Antibody recognition of a helix end in 7,8-dihydroneopterin aldolase

A tyrosine marked the end of a helix at this site on 7,8-dihydroneopterin aldolase, an enzyme of folate biosynthesis. It offered an antibody Fv both an aromatic ring and backbone groups available for hydrogen bonding. All structures and binding effects described here were predicted by computation, and none is an experimental result.

Target sequence: MTANDAIHVRGLRLWAHVGVLEQERRDGQWFSLDISLWTDLSSAAAADDLAGSMDYSLAIRSLQALAREIRCLTIEHFSDRVLDRLEQLYGAVPMRLTLSKCAAPVPGFDGVVAVERARHGAP

Starting Fv: VH: QVQLVQSGAEVKKTGSSVKVSCKASGYGFSVYLIHWVRQAPGQALEWMGHFRAHKNEAKYNDKFKGRVTLTVDRSMSTAYMELSSLRSEDTAMYYCKTWQFGFDYWGQGTMVTVSS VL: DIVMTQSPDSLAVSLGERATINCKSSQSLFNSDVGKQALTWYQQKPGQPPKLLIYWGSSRASGVPDRFSGSGSGTDFTLTISSLQAEDVAVYYCQNSYESPYTFGQGTKVEIK

In silico complex, binder last:
């Protein structure tokens, strides 16, 4: 029961200076982040009590700060820093994310390039 | 349901080493991020280090000057703390712990007694 | 290393009265990326492992009674037990959760007066 409960943050838009091309690192671009965190929600649900539930606003604010500060070449590295920040905030919570480059600078390509990452035994 | 179970008490001589195990049990629970904390009798808690399994990396309190080695066996869901060159001052209760937002999990403790 | 200093070393409080424990860090524990104080409080009863009370400065852990609250900022922090109960007799520790080594205060023993 509790192993299947999750909190999801979907569609978190982040402006970050990440990419292999110098212009990407100089100018920045939009990324989209989806996060899932598995935690026992039964206590919070029963008692209407924030003490037993995850404060997802912590994740949102901290990841927005990370995005403003990070400078790196790859979305793989960026995603790893996101997971590190979530671990800092919440400990060994099972977690999964998808980090998408919203407008990848590839001629003729109008799709999405993304990485999916998992940590701490996320399903 | 989930728990950390540590190995039994140890009596050691000065100059030897001790290796304490910490086994995670329970569905979906493992040794992903384990901290080691010790407490000498009647004394304060002391952070020794942690191990982050996904990076296969340990971080240590420099007070121990390389005497501590932290490792993890993922297949056995077990974390290990080895303390070498034991001194009488190393007599303490040794705890492994982890936490997941609002919930913490501690092993029951392993008493290590060092005598000459 | 961040030095954590608690006061008092021991405290005797009558049942139902307020207990106040102070913790001072040698540098700010404010984490600007999170907007919170990286300060943790533990309770430890004899023969038991420590128990988490407060994390990120003021957030109560699951199952911790409302009478426990954490406050403070920068370098000065307080754990308050608003109405001491018999089961609250324990040693209380603050911990730096800002950067390694994640150092503890020396402890404050709380007793019934």
């Amino acid at each position: 029961m509790t192993a299947n409960d999750a909190i999801h943050v979907r569609g978190l838009r982040l402006w970050a200076h990440v990419g292999v091309l110098e212009q990407e690192r100089r100018d920045g671009q939009w990324f989209s982040l989806d996060i899932s965190l598995w935690t026992d929600l039964s206590s919070a649900a029963a008692a209407d009590d924030l003490a037993g539930s995850m404060d997802y606003s912590l994740a949102i604010r901290s990841l927005q700060a990370l995005a403003r500060e990070i400078r790196c070449l790859t979305i793989e590295h960026f995603s790893d820093r996101v997971l590190d920040r979530l671990e800092q905030l919440y400990g060994a919570v099972p977690m999964r994310l998808t980090l998408s480059k919203c407008a990848a600078p590839v001629p003729g390509f109008d799709g999405v390039v993304a990485v999916e990452r998992a940590r701490h035994g996320a399903p | 349901q989930v728990q950390l179970v540590q190995s039994g008490a140890e009596v050691k001589k000065t100059g030897s080493s001790v290796k304490v195990s910490c086994k995670a049990s329970g569905y979906g629970f493992s040794v992903y991020l384990i901290h080691w904390v010790r407490q000498a009798p009647g004394q304060a808690l002391e952070w020794m280090g942690h191990f982050r399994a996904h990076k296969n990396e340990a971080k240590y309190n420099d007070k121990f000057k390389g005497r501590v080695t932290l490792t993890v066996d993922r297949s056995m869901s077990t974390a290990y703390m080895e303390l070498s060159s034991l001194r009488s001052e190393d007599t303490a209760m040794y705890y492994c712990k982890t936490w997941q937002f609002g919930f913490d999990y501690w092993g029951q403790g392993t008493m290590v007694t060092v005598s000459s | 290393d961040i030095v954590m200093t608690q006061s008092p070393d021991s405290l005797a409080v009558s049942l139902g009265e307020r207990a106040t424990i102070n913790c001072k860090s040698s540098q700010s524990l404010f984490n600007s990326d999170v907007g919170k104080q990286a300060l943790t409080w533990y309770q430890q009863k004899p023969g038991q492992p420590p128990k988490l009370l407060i994390y990120w400065g003021s957030s109560r852990a699951s199952g911790v009674p409302d009478r426990f609250s954490g406050s403070g900022s920068g370098t000065d922090f307080t754990l308050t037990i608003s109405s001491l109960q018999a089961e609250d007799v324990a040693v209380y520790y603050c911990q730096n959760s800002y950067e390694s080594p994640y150092t503890f205060g020396q402890g404050t023993k709380v007793e019934i007066k």

Numbering is sequential along each chain. Antibody residues are marked heavy or light, and all others belong to the target.

In the starting model, heavy CDR3 lay against that tyrosine, Tyr90, and the loop following it. Heavy CDR2 faced the acidic Asp80, Asp84 and Glu87, while the light chain touched Leu58, Arg85 and Leu89. Each variant was made from the baseline, the best design up to that point, and compared with it.

With heavy Y27K and light K36L, one in each CDR1, predicted affinity rose. Heavy Tyr27 had packed on Ala3, whereas the lysine only brushed the target's N-terminus. Light Leu36 took over the lysine's contact with Leu58. A leucine is a natural partner for another leucine and avoids placing a charge against it, but the two mutations were not tested separately. Both entered the baseline.

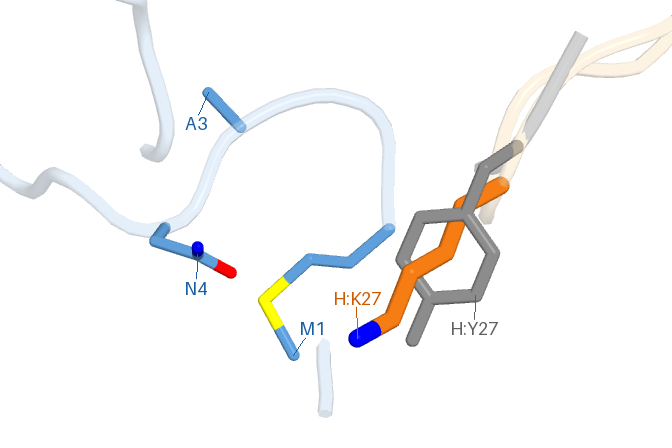
Heavy Y27K near Met1, Ala3 and Asn4, with the old side chain in gray, the new one in orange and target residues in blue. In every panel, a dashed line is a polar contact in that particular model; some don't hold up in repeat predictions, and the text doesn't count them.

Heavy H54Y, in CDR2, left computed binding essentially unchanged. The histidine had hydrogen-bonded to Glu87 and Arg119, while the tyrosine kept only the packing on Arg119. Either those bonds were worth little or the larger ring made up for them. The baseline kept its histidine.

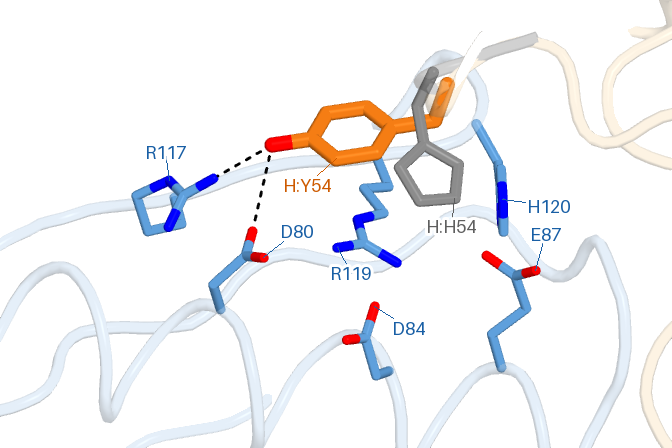
Heavy H54Y with Asp84, Glu87, Arg119 and His120.

The combination of heavy G28E in CDR1 and heavy K55H in CDR2 was disfavored by the calculation. Heavy Lys55 had formed a salt bridge with Asp84, which the mostly neutral histidine replaced with a hydrogen bond. The glutamate, like the glycine before it, found no lasting partner. Both changes made the antibody less positive opposite an acidic surface, a possible reason for the decline.

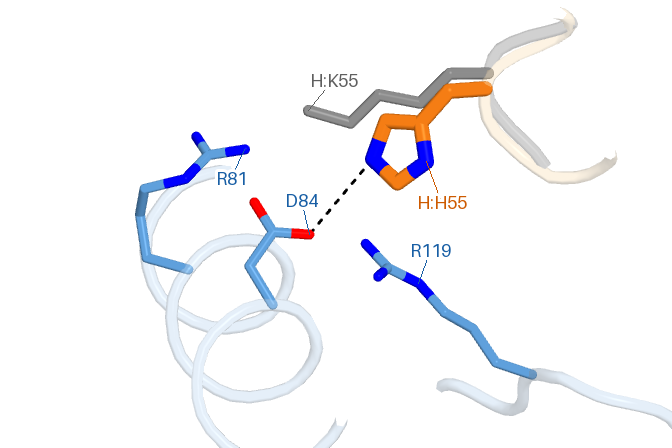
Heavy K55H with Arg81, Asp84 and Arg119.

A variant carrying heavy H54Q, W99L and F101I with light L36E was expected to reduce affinity sharply. No reliable bound arrangement emerged, so its contacts could not be read. In the baseline's heavy CDR3, Trp99 had covered target residues Leu89 to Gly91, and heavy Phe101 had packed on Ile7, Thr39, Met54 and Tyr90. Shrinking both rings, altering the partner of Arg119 and putting a charge beside Leu58 could each have contributed.

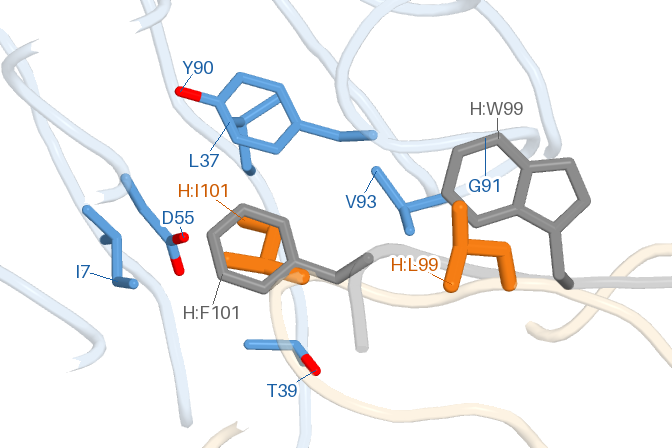
Heavy F101I and W99L with Ile7, Thr39, Tyr90 and Gly91.

For heavy F101Y alone, computed binding went up. The ring left Ile7 and Thr39 and reached Leu58, while keeping its packing on Met54 and Tyr90 and its backbone hydrogen bond with Tyr90. The added hydroxyl had no evident bonding partner, so the benefit may have come from how the ring was seated among these hydrophobic side chains. Heavy Tyr101 was carried forward.

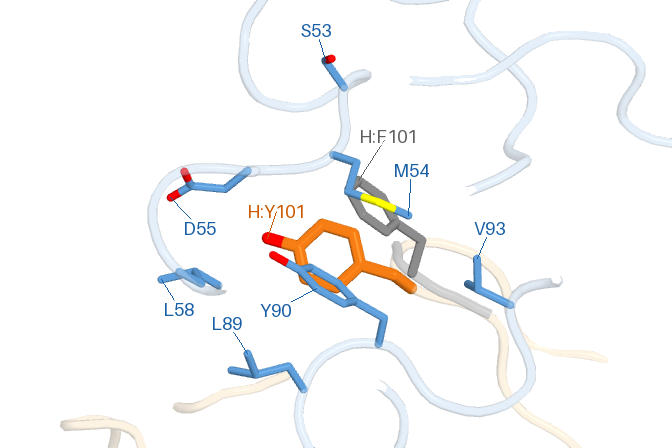
Heavy F101Y with Met54, Leu58 and Tyr90.

When heavy Y32R, L33V, H54K and Y101S were introduced across the three heavy CDRs, predicted affinity fell steeply. The antibody adopted a different pose. Heavy Arg32 lost the tyrosine's contacts with His120 and Gly121, heavy Val33 lay on Asp48, and heavy Lys54 had no stable partner. Heavy Ser101 merely grazed Leu41 and Ser53. Losing the ring that lay on Tyr90 may have helped dislodge the antibody, though no one mutation could be blamed.

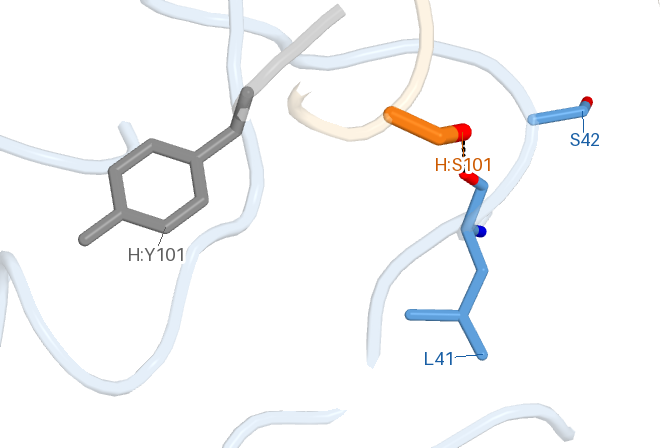
Heavy Y101S near Leu41 and Ser42, with the old antibody laid onto the new pose.

Heavy Y32T in CDR1, paired with light W56T in CDR2, was strongly disfavored by the calculation. Heavy Thr32 still touched His120 and gained a hydrogen bond to it, but no longer reached Gly121. Light Trp56 had packed on Gln88 and Leu89 and hydrogen-bonded to the Leu89 backbone, and the short threonine did none of this. Removing the indole from the helix end seemed the likelier cause.

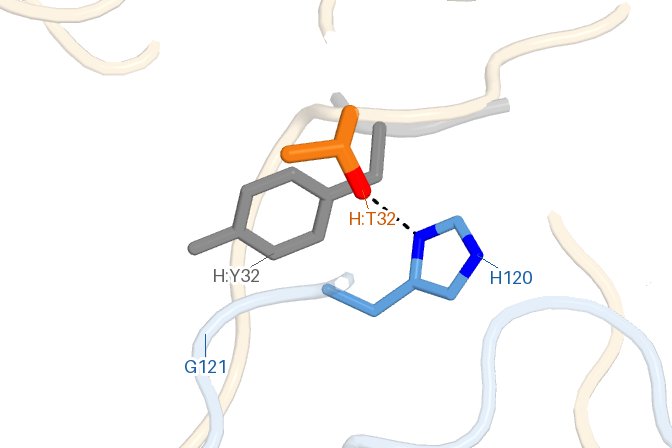
Heavy Y32T with His120 and Gly121.

Computed binding dropped far below the baseline with heavy G26W and light D33N, both in CDR1 loops. Neither glycine nor tryptophan at heavy 26 engaged the target. Light Asn33 kept the hydrogen bond from its backbone to Arg85 but lost the aspartate's packing there, along with its complementary charge. These modest contact changes did not explain so large an effect; replacing a flexible glycine might also have strained the loop.

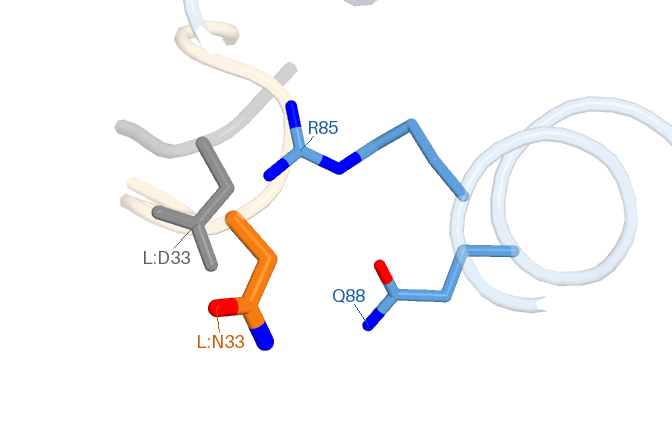
Light D33N with Arg85 and Gln88.

Light Q37E, in CDR1, made no appreciable difference to predicted affinity. Neither side chain held a contact with the target. A salt bridge appeared between light Asp33 and Arg85, without any clear net benefit, and the mutation was not kept.

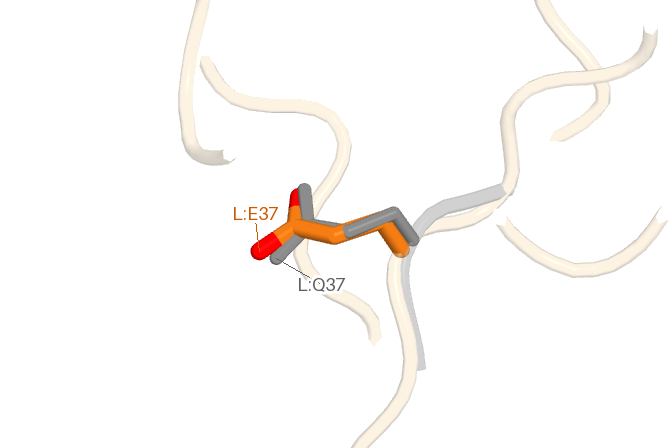
Light Q37E, with no target residue close enough to be drawn.

Together, heavy G28A and L33F in CDR1 and heavy W99F and Y101F in CDR3 were expected to reduce affinity greatly. Heavy Ala28 made no contact, while heavy Phe33 packed on Glu87 and Ala92, which the leucine had only skimmed. Heavy Phe99 kept Tyr90 but lost Leu89, Gly91 and the backbone bond with Ala92, and neighboring heavy Gln100 also let go of Ala92. Heavy Phe101 moved from Met54 and Leu58 toward Ile7, Leu37 and Thr39. Aromatic character alone apparently could not preserve the fit of CDR3.

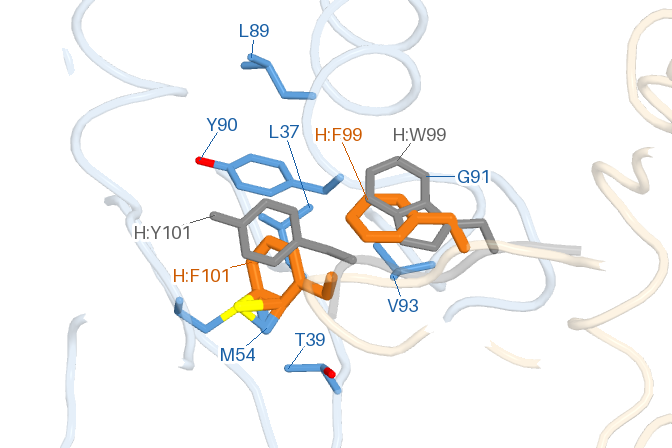
Heavy Y101F and W99F with Leu37, Met54, Leu89 and Tyr90.

The single mutation heavy Y101V lowered predicted affinity. Valine preserved the backbone bond with Tyr90 and the packing on Met54 and Tyr90, but fell short of Leu58. Phenylalanine had also missed Leu58, which supported the inference that this contact was part of tyrosine's advantage.

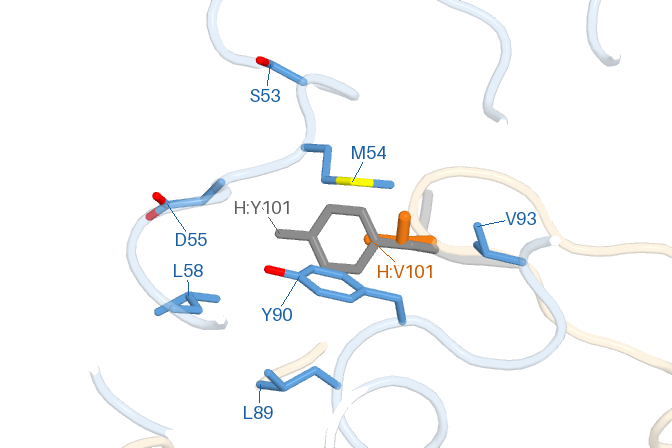
Heavy Y101V with Met54, Leu58 and Tyr90.

With heavy T98S, at the base of CDR3, computed binding went down. Threonine and serine both made only glancing contact with Ala92. However, heavy Gln100 lost its hydrogen bond to the Ala92 backbone, while heavy Tyr101 gained one to the Asp55 backbone. The threonine's methyl group may therefore have helped to position the loop.

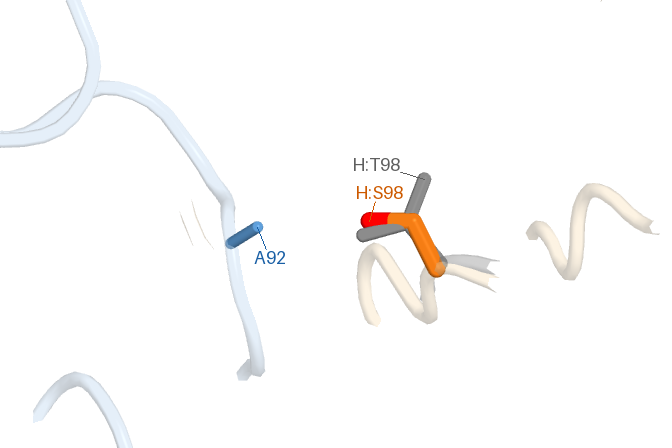
Heavy T98S beside Ala92.

Heavy G28R, F29S and Y32D with light N31D, all in CDR1 loops, were favored by the calculation. Where glycine had scarcely reached Thr2, heavy Arg28 extended across Trp38, Thr39, Asp40 and Pro94, a patch suited to a long side chain with a flat, positive tip. Heavy Asp32 gave up the tyrosine's contact with Gly121 but hydrogen-bonded to both the side chain and backbone of His120, on which heavy Ser30 now also packed. Light Asp31 turned a faint contact with Gln88 into a hydrogen bond. Heavy position 29 stayed off the target. The credit could not be divided, and the whole set joined the baseline.

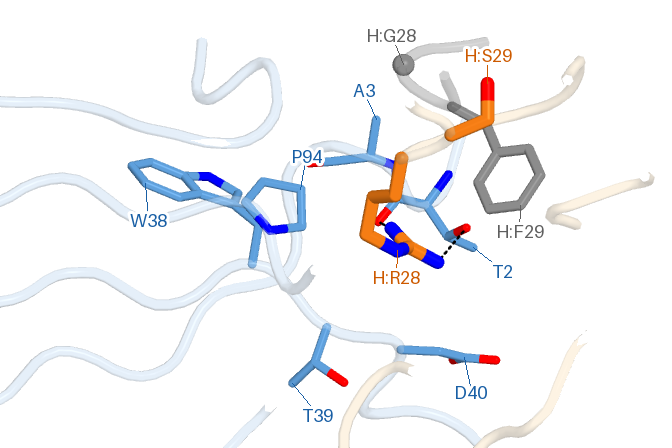
Heavy G28R and F29S with Trp38, Thr39, Asp40 and Pro94, with the old antibody laid onto the new pose.

Combining heavy R28F with heavy W99R brought a large fall in predicted affinity. The phenylalanine kept Trp38 and Pro94 and added Pro123, but lost Thr39 and Asp40. Heavy Arg99 retained the backbone bond with Ala92 yet none of the tryptophan's packing, and heavy Tyr101 slipped off Leu58. A flexible, charged side chain was probably a poor cover for the largely nonpolar helix end.

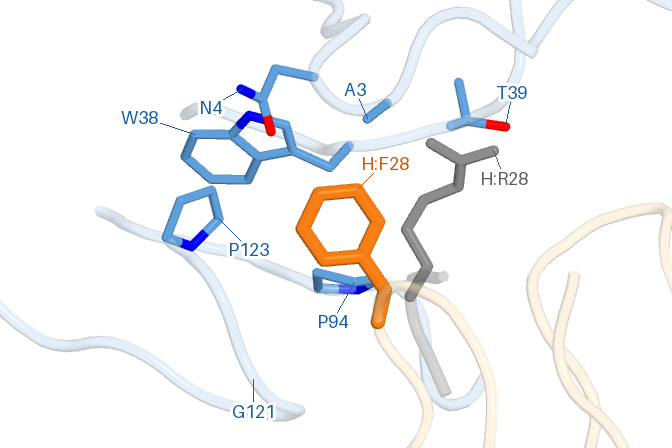
Heavy R28F with Trp38, Thr39, Pro94 and Pro123.

Heavy S30A, in CDR1, was expected to reduce affinity. The serine had rested against His120, whereas alanine made no sustained contact, and heavy Arg28 withdrew from Thr39 and Asp40. The small hydroxyl may thus have helped hold the loop against the target.

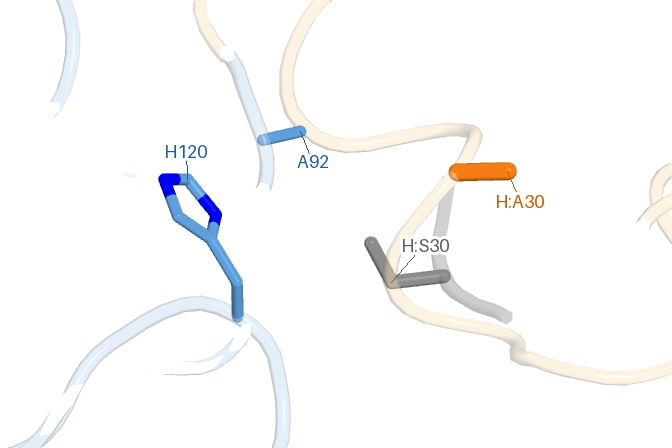
Heavy S30A with Ala92 and His120.

On its own, heavy W99M sent computed binding down sharply. Methionine kept Tyr90 and the backbone bond with Ala92 but lost Leu89 and Gly91. Heavy Arg28 also shifted from Trp38, Thr39 and Asp40 toward Gly121 and Pro123. This variant isolated the tryptophan's importance and suggested that hydrophobicity was not enough: the broad indole covered a surface that a thin chain could not.

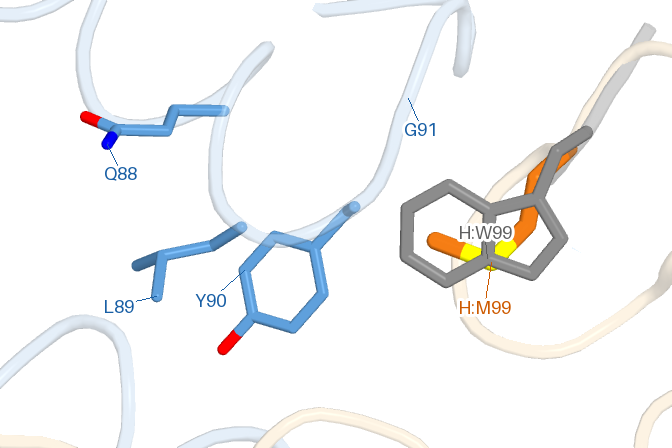
Heavy W99M with Leu89, Tyr90 and Gly91.

The calculation heavily disfavored the variant with heavy R28G, L33K and Y101H and light S62L. Glycine surrendered nearly all the arginine's packing, and heavy His101 kept Met54 and Tyr90 but missed Leu58. Heavy Lys33 gained a salt bridge with Glu87 while losing Gly91, and light Leu62, in CDR2, turned a marginal contact into packing on Gly52. The new contacts apparently could not offset the lost ones.

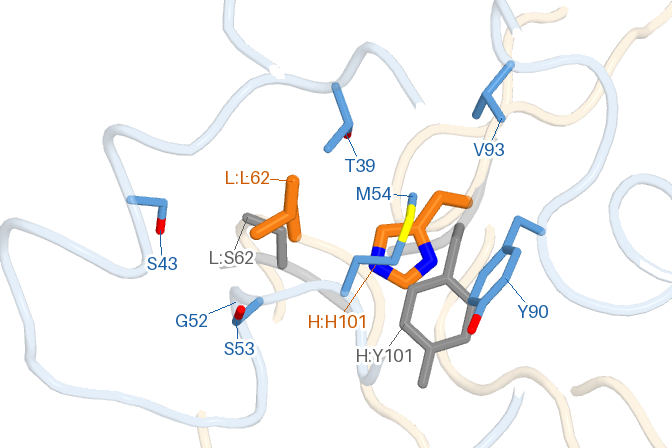
Heavy Y101H and light S62L with Gly52, Met54 and Tyr90.

The best design overall carried heavy Y27K, G28R, F29S, Y32D and F101Y with light N31D and K36L. Its interface was modelled with confidence, and its predicted affinity was far above that of the starting Fv.

Final Fv: VH: QVQLVQSGAEVKKTGSSVKVSCKASGKRSSVDLIHWVRQAPGQALEWMGHFRAHKNEAKYNDKFKGRVTLTVDRSMSTAYMELSSLRSEDTAMYYCKTWQYGFDYWGQGTMVTVSS VL: DIVMTQSPDSLAVSLGERATINCKSSQSLFDSDVGLQALTWYQQKPGQPPKLLIYWGSSRASGVPDRFSGSGSGTDFTLTISSLQAEDVAVYYCQNSYESPYTFGQGTKVEIK

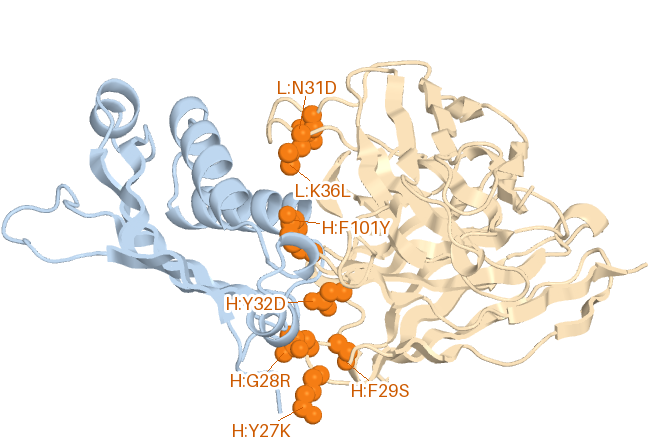
The final complex, with the target in pale blue, the antibody in pale orange and side chains that differ from the start as orange spheres.

The predictions favored an aromatic core around the helix end, with tryptophan at heavy 99 over Leu89 to Gly91 and tyrosine at heavy 101 against Met54, Leu58 and Tyr90. Single mutations supported both choices, as they did heavy Thr98 and Ser30, which probably steadied their loops. Heavy Gln100 completed the hold on Ala92 and Val93.

Evidence for the surrounding positions came from combined mutations. It favored light Trp56 on Leu89, a nonpolar light Leu36 on Leu58, a long heavy Arg28 across Trp38 to Asp40, and aspartates at heavy 32, light 31 and light 33 facing His120, Gln88 and Arg85. Heavy Lys55 and the untested heavy Arg52 supplied positive charge to the acidic helix, and heavy 54 accepted histidine or tyrosine against Arg119. The changes to avoid, according to the calculations, were shrinking or charging the core aromatics, trimming the small residues that supported the loops, and giving up broad packing for an isolated hydrogen bond or salt bridge.